# A nanobody against Migration and invasion enhancer 1

The starting design is a nanobody (VHH) that sits against a largely helical face of its target, Migration and invasion enhancer 1. None of these binders has been made or tested, so structures and outcomes alike are predictions.

Target sequence: MSSSGGDGAGSGGTEPGDGCGNGSGSGSERRVHIMVEYCEPCGFGATYEELASAVKEEYPDIEIESRLGGTGAFEIEINGQLVFSKLENGGFPYEKDLMEAIRRARNGEPLHKITNSRPPCVLL

Starting nanobody: DVQLQASGGGSVQAGGSLRLSCVASQNISPNAAYGWYRQVPGSQRERVALIANELIMYAGSVEGRFTISRDNAKNSIYLQMNNLKPEDSAVYYCRARDKREYWGQGTQVTVSS

Structure prediction before any mutation:
Amino acid sequence: MSSSGGDGAGSGGTEPGDGCGNGSGSGSERRVHIMVEYCEPCGFGATYEELASAVKEEYPDIEIESRLGGTGAFEIEINGQLVFSKLENGGFPYEKDLMEAIRRARNGEPLHKITNSRPPCVLL
Amino acid sequence: DVQLQASGGGSVQAGGSLRLSCVASQNISPNAAYGWYRQVPGSQRERVALIANELIMYAGSVEGRFTISRDNAKNSIYLQMNNLKPEDSAVYYCRARDKREYWGQGTQVTVSS
């Protein structure tokens, strides 16, 4: 099914569908896009917002956005690569580990999964 | 409207400890974000510590020395500050956010050499 020239990509602008522009200006750093998939009914919305705010404070030009996820989810992708999974780790990531992953992505270095996480909940 | 009351500030010598408390006047969502911020005159307010669900974040300058905690039964959040340094001197503010943002009045922390 070849559908070139299909319209409908209305999101964000007048670009015909591929930027084809070459990297310009300061192009030493890679573009970084972060997607956080989280469980909204679990109440992770405020958690996402504060994490996103912290990322934007450190890296003002980074794109970070969210989407709804399944029960218990708090899954972080950088440029489409999963770097943290609450479903796998059981907790939330440390801020410093996320900032290091972002730094690596900006520098074109390999991304590694974050496996260190704050323990979920300790009742005393 | 929700009101936040911060307390526990004071003067200590470097290396000392203080514990800040912040009490909400009514229940705030258990999923809200709670945090401590500090400000020196002439500077912007900076985030010191934040807790949202089980996410905890600290400013790098205080990590390992400060601990944020929450007691939902008392509608309170706390900041335990250990090994205090003169650069920690500031007015400390607590913040709560769910759909709306609420700030407490500040409490002064002064650390002398």
């Amino acid at each position: 099914m070849s559908s070139s020239g299909g319209d409908g990509a209305g999101s964000g602008g007048t670009e015909p569908g591929d930027g084809c522009g070459n990297g310009s200006g300061s192009g030493s750093e890679r573009r970084v896009h972060i997607m956080v998939e989280y469980c909204e009914p679990c109440g992770f919305g405020a958690t996402y917002e504060e994490l996103a705010s912290a990322v934007k404070e450190e890296y003002p030009d980074i794109e970070i956005e969210s989407r709804l996820g399944g029960t218990g989810a708090f899954e972080i992708e950088i440029n489409g690569q999963l770097v943290f999974s609450k479903l796998e780790n059981g907790g939330f990531p440390y801020e410093k580990d996320l900032m290091e992953a972002i730094r690596r992505a900006r520098n074109g270095e390999p991304l590694h999964k974050i496996t260190n996480s704050r323990p979920p909940c300790v009742l005393l | 409207d929700v009101q936040l009351q911060a307390s526990g500030g004071g003067s200590v010598q470097a290396g000392g400890s203080l514990r800040l408390s912040c009490v909400a006047s009514q229940n705030i969502s258990p999923n809200a974000a709670y945090g401590w911020y500090r400000q020196v005159p002439g500077s912007q307010r900076e985030r010191v510590a934040l807790i949202a669900n089980e996410l905890i974040m600290y400013a790098g300058s205080v990590e390992g020395r400060f601990t944020i905690s929450r007691d939902n039964a008392k509608n309170s959040i706390y900041l335990q500050m250990n090994n205090l340094k003169p650069e920690d001197s500031a007015v400390y503010y607590c913040r709560a956010r769910d759909k709306r943002e609420y700030w407490g009045q500040g409490t002064q922390v002064t650390v002398s050499s």

Residues are numbered sequentially along each chain, not by an antibody scheme.

CDR2 supplies most of the interface, lying along the target's Gly43 to Ala54 and reaching its Lys86, Phe92, Glu95, Arg118 and Pro120. CDR1 touches the target's Gly43 and Glu50. The binder's Arg95 and Arg97, in CDR3, form salt bridges with that glutamate, and its framework Arg47 pairs with the target's Glu57.

Each candidate is compared with the baseline, the best design so far.

## K99D

Does K99D qualify as an improvement?

Result: It doesn't; predicted binding is flat. Neither lysine nor aspartate at this CDR3 position keeps in contact with the target, which may be why reversing the charge matters so little.

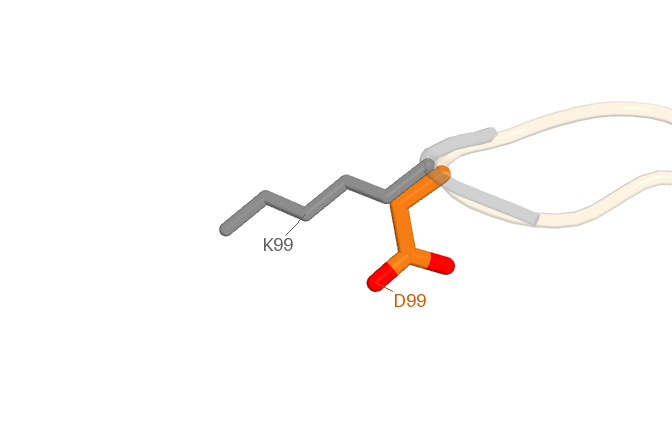
K99D, with no target residue near enough to draw; close-ups show the old side chain in gray, the new in orange and target residues in blue. Throughout, dashed lines are the polar contacts of just the one model drawn; the description keeps to bonds found in a majority of the models.

## A52N

Does A52N weaken or strengthen the binder's grip?

Result: It greatly weakens the predicted grip. The binder's Ala52, in CDR2, rests against the target's Thr47 and hydrogen-bonds to it through the backbone. With asparagine, no reliable pose emerges. A larger, polar group may be hard to accommodate so close to the helix.

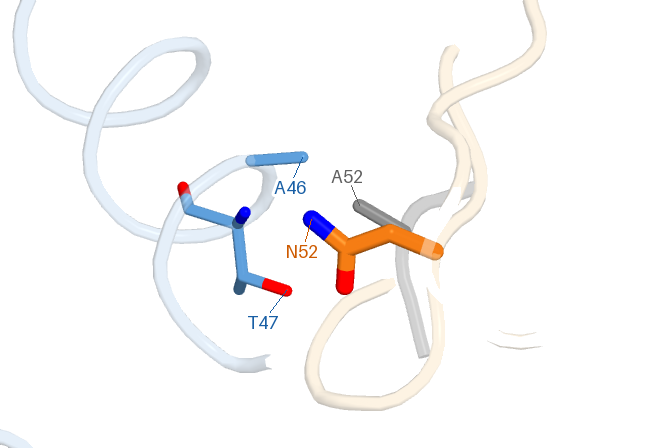
A52N laid onto the baseline pose, beside the target's Ala46 and Thr47.

## M57H

Does the M57H candidate gain or lose affinity?

Result: It loses much of its predicted affinity. The binder's Met57, in CDR2, lies against the target's Glu50, Leu51, Ala54 and Glu95. Histidine leaves the binder's placement uncertain, perhaps because a rigid, polar ring cannot follow this surface as an aliphatic chain can.

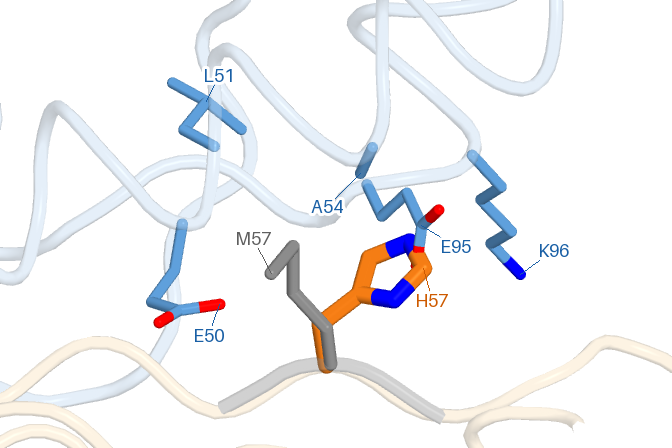
M57H laid onto the baseline pose, with the target's Glu50, Leu51, Ala54, Glu95 and Lys96.

## R97W

What is the expected outcome of R97W?

Result: Binding is likely much impaired. Tryptophan removes the salt bridge from the binder's Arg97 to the target's Glu50, and the complex has no dependable pose. A bulky neutral ring is presumably a poor partner for this acidic spot.

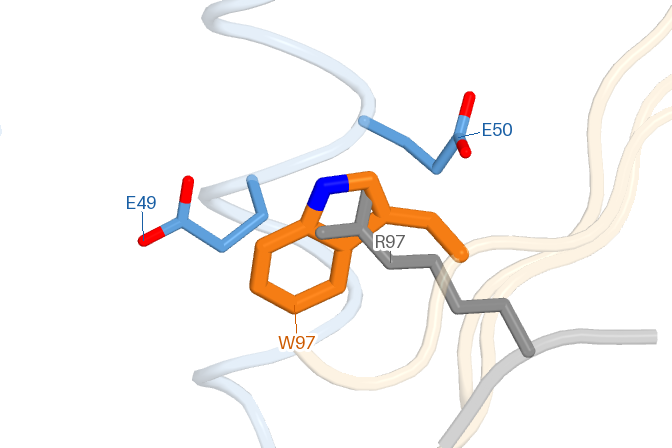
R97W beside the target's Glu49 and Glu50.

## A52Q

Does A52Q count as an improvement?

Result: It doesn't; predicted binding falls sharply. Alanine's close fit against the target's Thr47 gives way to an uncertain pose. Glutamine's longer reach serves no better than asparagine, suggesting that the site has little room for an amide.

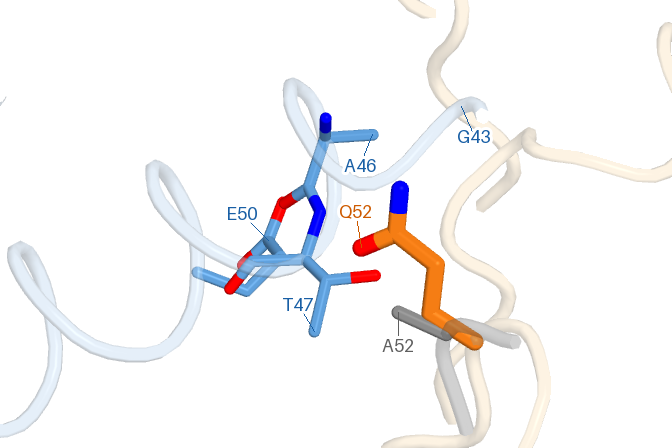
A52Q laid onto the baseline pose, with the target's Gly43, Ala46, Thr47 and Glu50.

## M57Y

Is the grip weaker or stronger with M57Y?

Result: Far weaker, as modelled. Methionine's packing around the target's Leu51 and Ala54 has no clear replacement, since the binder cannot be reliably placed. Tyrosine, like histidine, puts a flat ring where a nonaromatic chain seems to fit better.

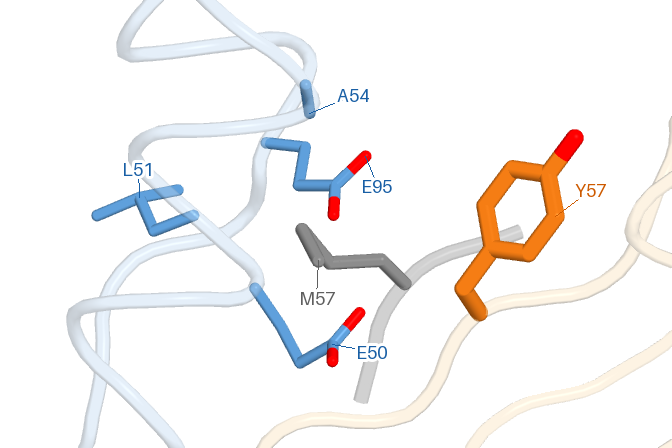
M57Y among the target's Glu50, Leu51, Ala54 and Glu95.

## A52V

Is affinity gained or lost with A52V?

Result: Neither; predicted affinity is about the same. Valine still touches the target's Thr47 and adds its Ala46 and Glu50, but the backbone hydrogen bond to Thr47 disappears. These effects may cancel. A compact nonpolar side chain seems tolerable where the amides are not, though the baseline keeps alanine.

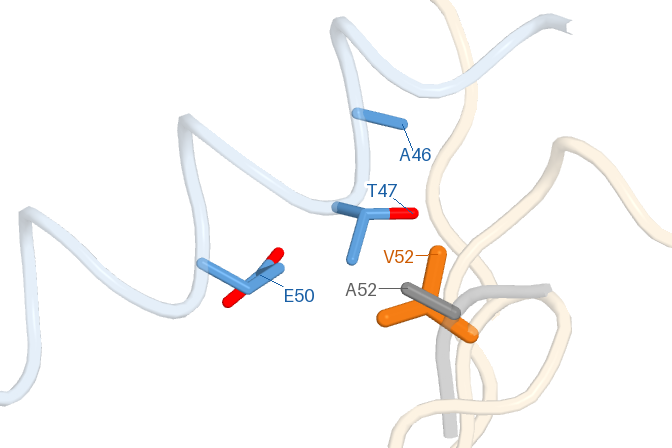
A52V against the target's Ala46, Thr47 and Glu50.

## R95H

How is R95H expected to compare with the baseline?

Result: Binding is likely impaired. The binder's Arg95 forms a salt bridge with the target's Glu50, whereas the histidine candidate has no trustworthy pose. Shorter and mostly uncharged at neutral pH, histidine probably cannot sustain that pairing.

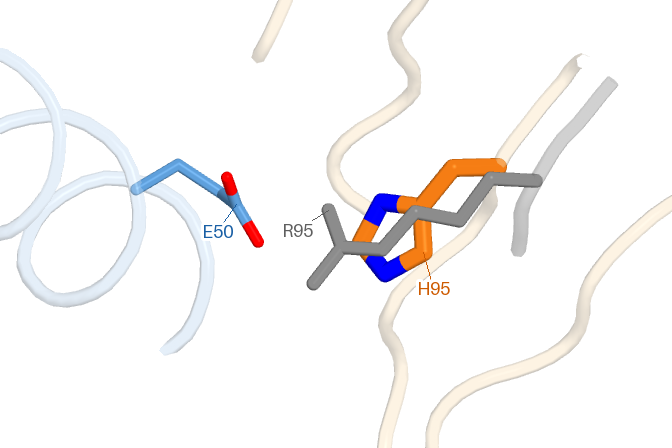
R95H near the target's Glu50.

## N31F

Does N31F earn a place by improving binding?

Result: It does; predicted binding goes up. The binder's Asn31, in CDR1, touches the target's Gly43, while phenylalanine makes no lasting target contact. Elsewhere, the binder's Ala52 now meets the target's Glu50. The benefit may be indirect, as the contacts do not clearly explain it. N31F joins the baseline.

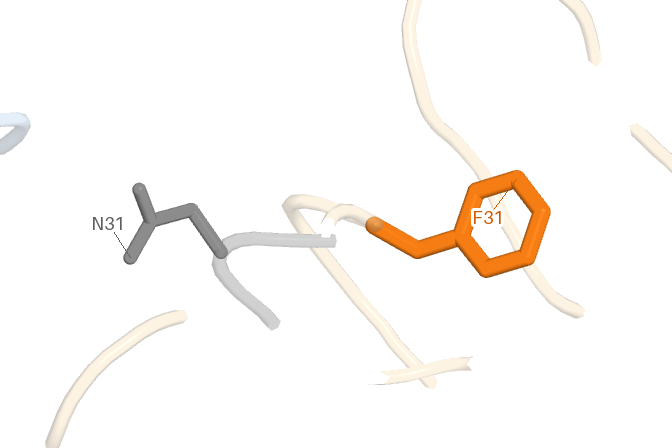
N31F, with the previous binder laid onto the new pose and no target residue near enough to draw.

## N53L

Does N53L loosen or tighten the binder's hold?

Result: It loosens the predicted hold considerably. The binder's Asn53, in CDR2, hydrogen-bonds to the backbone of the target's Gly43 and leans on its Phe44. Leucine yields no convincing pose. It is similar in size but lacks the amide, which suggests that the hydrogen bond matters.

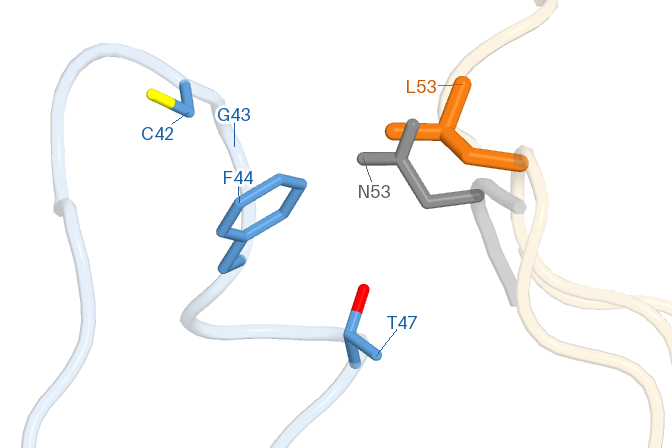
N53L laid onto the baseline pose, with the target's Cys42, Gly43, Phe44 and Thr47.

## R95S

Does R95S raise or lower affinity?

Result: It lowers predicted affinity steeply. The binder's salt bridge from Arg95 to the target's Glu50 is gone, and the pose becomes unreliable. Serine has neither arginine's charge nor its reach, so polarity alone appears insufficient.

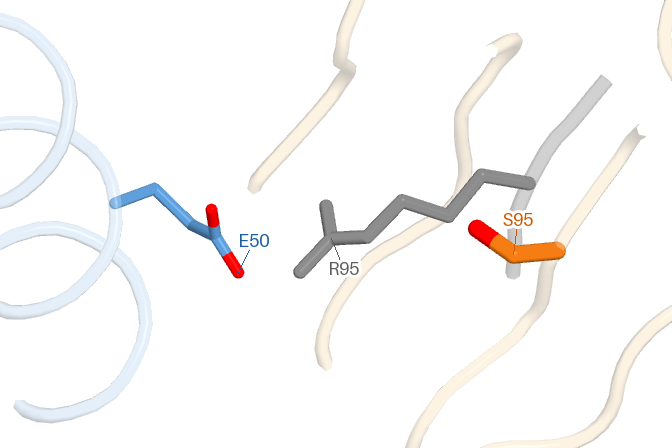
R95S and the target's Glu50.

## A33H

What outcome is expected for A33H?

Result: Binding is likely far poorer. The binder's Ala33, in CDR1, sits against the target's Glu50, and with histidine no clear pose is found. The ring may crowd the glutamate and the binder arginines that pair with it.

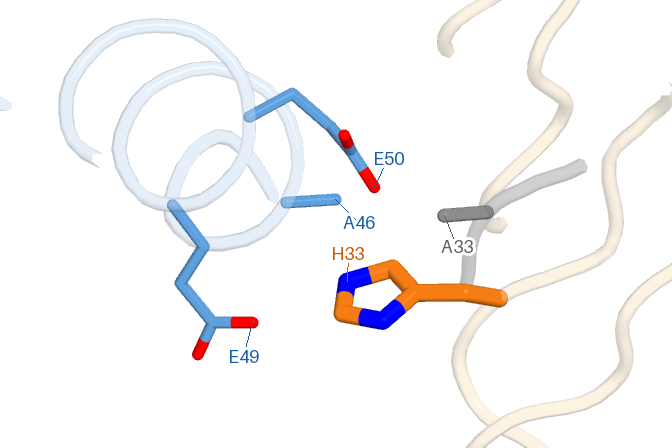
A33H facing the target's Ala46, Glu49 and Glu50.

## M57L

Does M57L qualify as a gain?

Result: It qualifies; predicted binding rises. In this baseline, the binder's Met57 touches the target's Leu51, Ala54 and Glu95. Leucine keeps Leu51 and Glu95 but lets go of Ala54, so broader contact is not the explanation. It may offer the aliphatic character that histidine and tyrosine lack, with less flexibility to surrender than methionine. M57L is carried forward.

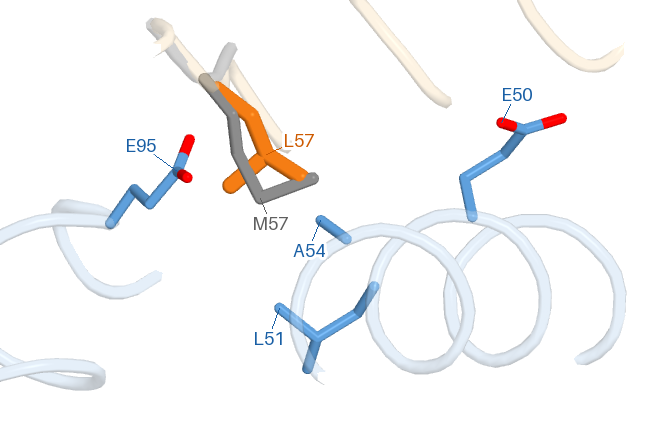
M57L with the target's Glu50, Leu51, Ala54 and Glu95.

## E54L

Does E54L weaken or strengthen the grip?

Result: It severely weakens the modelled grip. The binder's Glu54, in CDR2, forms a salt bridge with the target's Lys86 and rests on its Phe92. With leucine, the pose is in doubt. Losing a negative charge near the target's Lys86 and Arg118 is a plausible cause, though a branched shape may also fit badly.

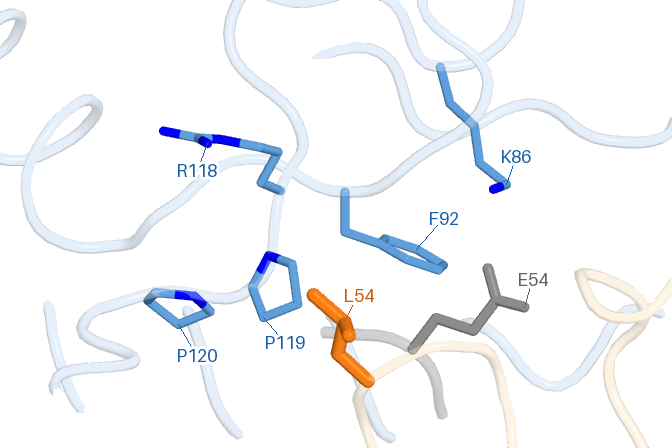
E54L among the target's Lys86, Phe92, Arg118, Pro119 and Pro120.

## L55F

Does the L55F candidate gain or lose affinity?

Result: It loses heavily in predicted affinity. At this CDR2 position, phenylalanine touches the same target residues as leucine: Thr47, Leu51 and Phe92. The binder's Arg47 gains contact with the target's Ala54, but the binder's Leu57 parts from the target's Leu51. The binder's Tyr58 also loses a backbone hydrogen bond to the target's Glu95. The bulky ring may be displacing the neighboring part of the loop.

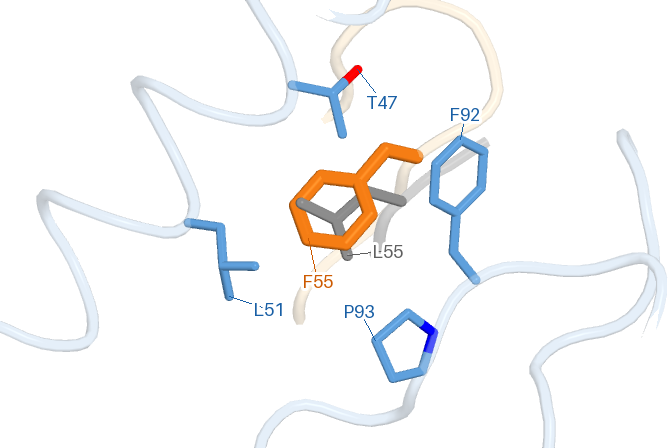
L55F against the target's Thr47, Leu51, Phe92 and Pro93.

## R95G

How should R95G fare against the baseline?

Result: Binding is likely much reduced. Glycine removes the side chain that pairs with the target's Glu50, leaving no credible pose. Together with histidine and serine, this points to a need for a long, positively charged residue.

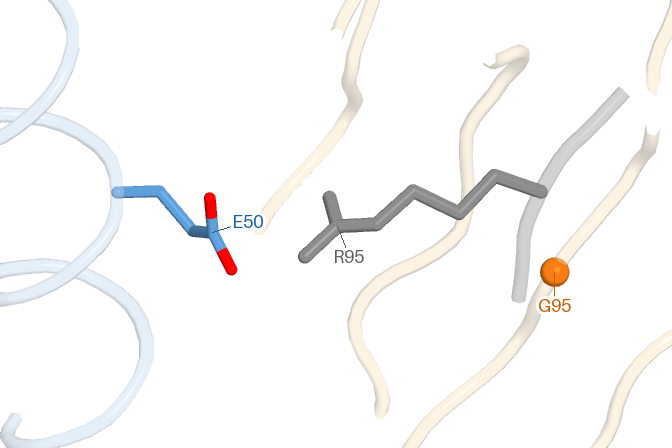
R95G and the target's Glu50.

## L55M

Does L55M count as a gain?

Result: It does; predicted binding improves. Methionine keeps leucine's contacts with the target's Thr47, Leu51 and Phe92. The binder's Asn53 shifts its packing from the target's Phe44 to Gly43, and the binder's Glu54 picks up the target's Phe44 and Pro120. A flexible, unbranched chain may let the loop settle better.

The hydrogen bond from the binder's Tyr58 to the target's Glu95 disappears here too, so that loss alone is unlikely to explain L55F. L55M joins the baseline.

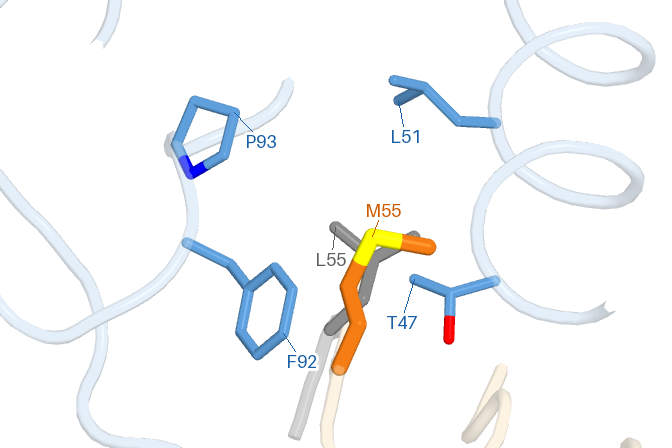
L55M against the target's Thr47, Leu51, Phe92 and Pro93.

## Y34I

Is the hold looser or tighter with Y34I?

Result: Neither; the predicted hold is essentially unchanged. This CDR1 position makes no sustained target contact as tyrosine or isoleucine. The binder's Asn53 loses its packing against the target's Gly43, and the binder's Glu54 loses contact with the target's Pro120 and a backbone hydrogen bond with its Cys121. These shifts carry no evident cost, and the baseline keeps tyrosine.

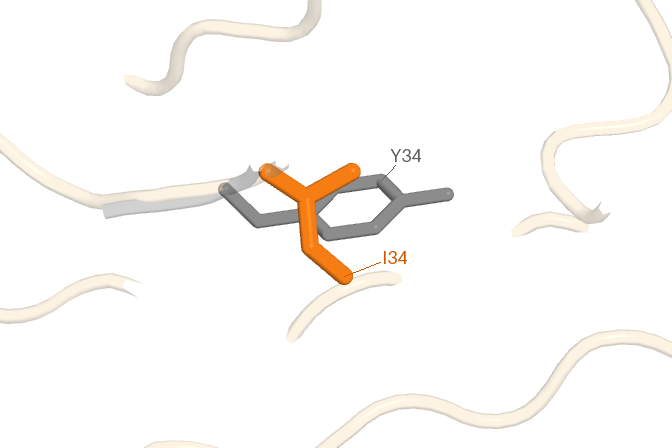
Y34I, with no target residue near enough to draw.

## N31F + L55M + M57L

The best design overall carries N31F + L55M + M57L. It is predicted to bind far better than the starting design, and its interface is modelled with confidence.

Final nanobody: DVQLQASGGGSVQAGGSLRLSCVASQNISPFAAYGWYRQVPGSQRERVALIANEMILYAGSVEGRFTISRDNAKNSIYLQMNNLKPEDSAVYYCRARDKREYWGQGTQVTVSS

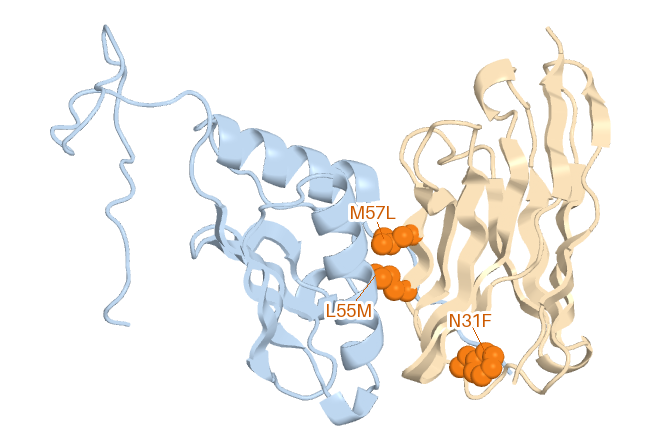
The final complex, with the target in pale blue, the binder in pale orange and the side chains of N31F + L55M + M57L as orange spheres.

## What this target wants from a binder

The predictions favor positive charge facing the target's acidic helix. The binder's Arg95 and Arg97 both pair with the target's Glu50, and Arg97 also reaches its Glu49 in the final design. Every replacement tried for either arginine lowers predicted binding. Nearby, binder position 33 does much better with alanine than histidine.

Along the binder's CDR2, the predictions favor a small nonpolar residue at 52, asparagine at 53 to hydrogen-bond with the target's backbone, and glutamate over leucine at 54. In the final design, that glutamate lies against the target's Phe44, Phe92 and Pro120 without the Lys86 salt bridge, so its value may go beyond that pairing.

The patch around the target's Leu51 and Phe92 is best served in these models by aliphatic chains, with methionine at binder position 55 and leucine at 57. Phenylalanine is favored at binder position 31 for unclear reasons, while the substitutions tried at 34 and 99 make little difference.

The predictions argue against rings at binder positions 33, 55 and 57, amides at 52, and giving up the polar or charged side chains at 53, 54, 95 and 97.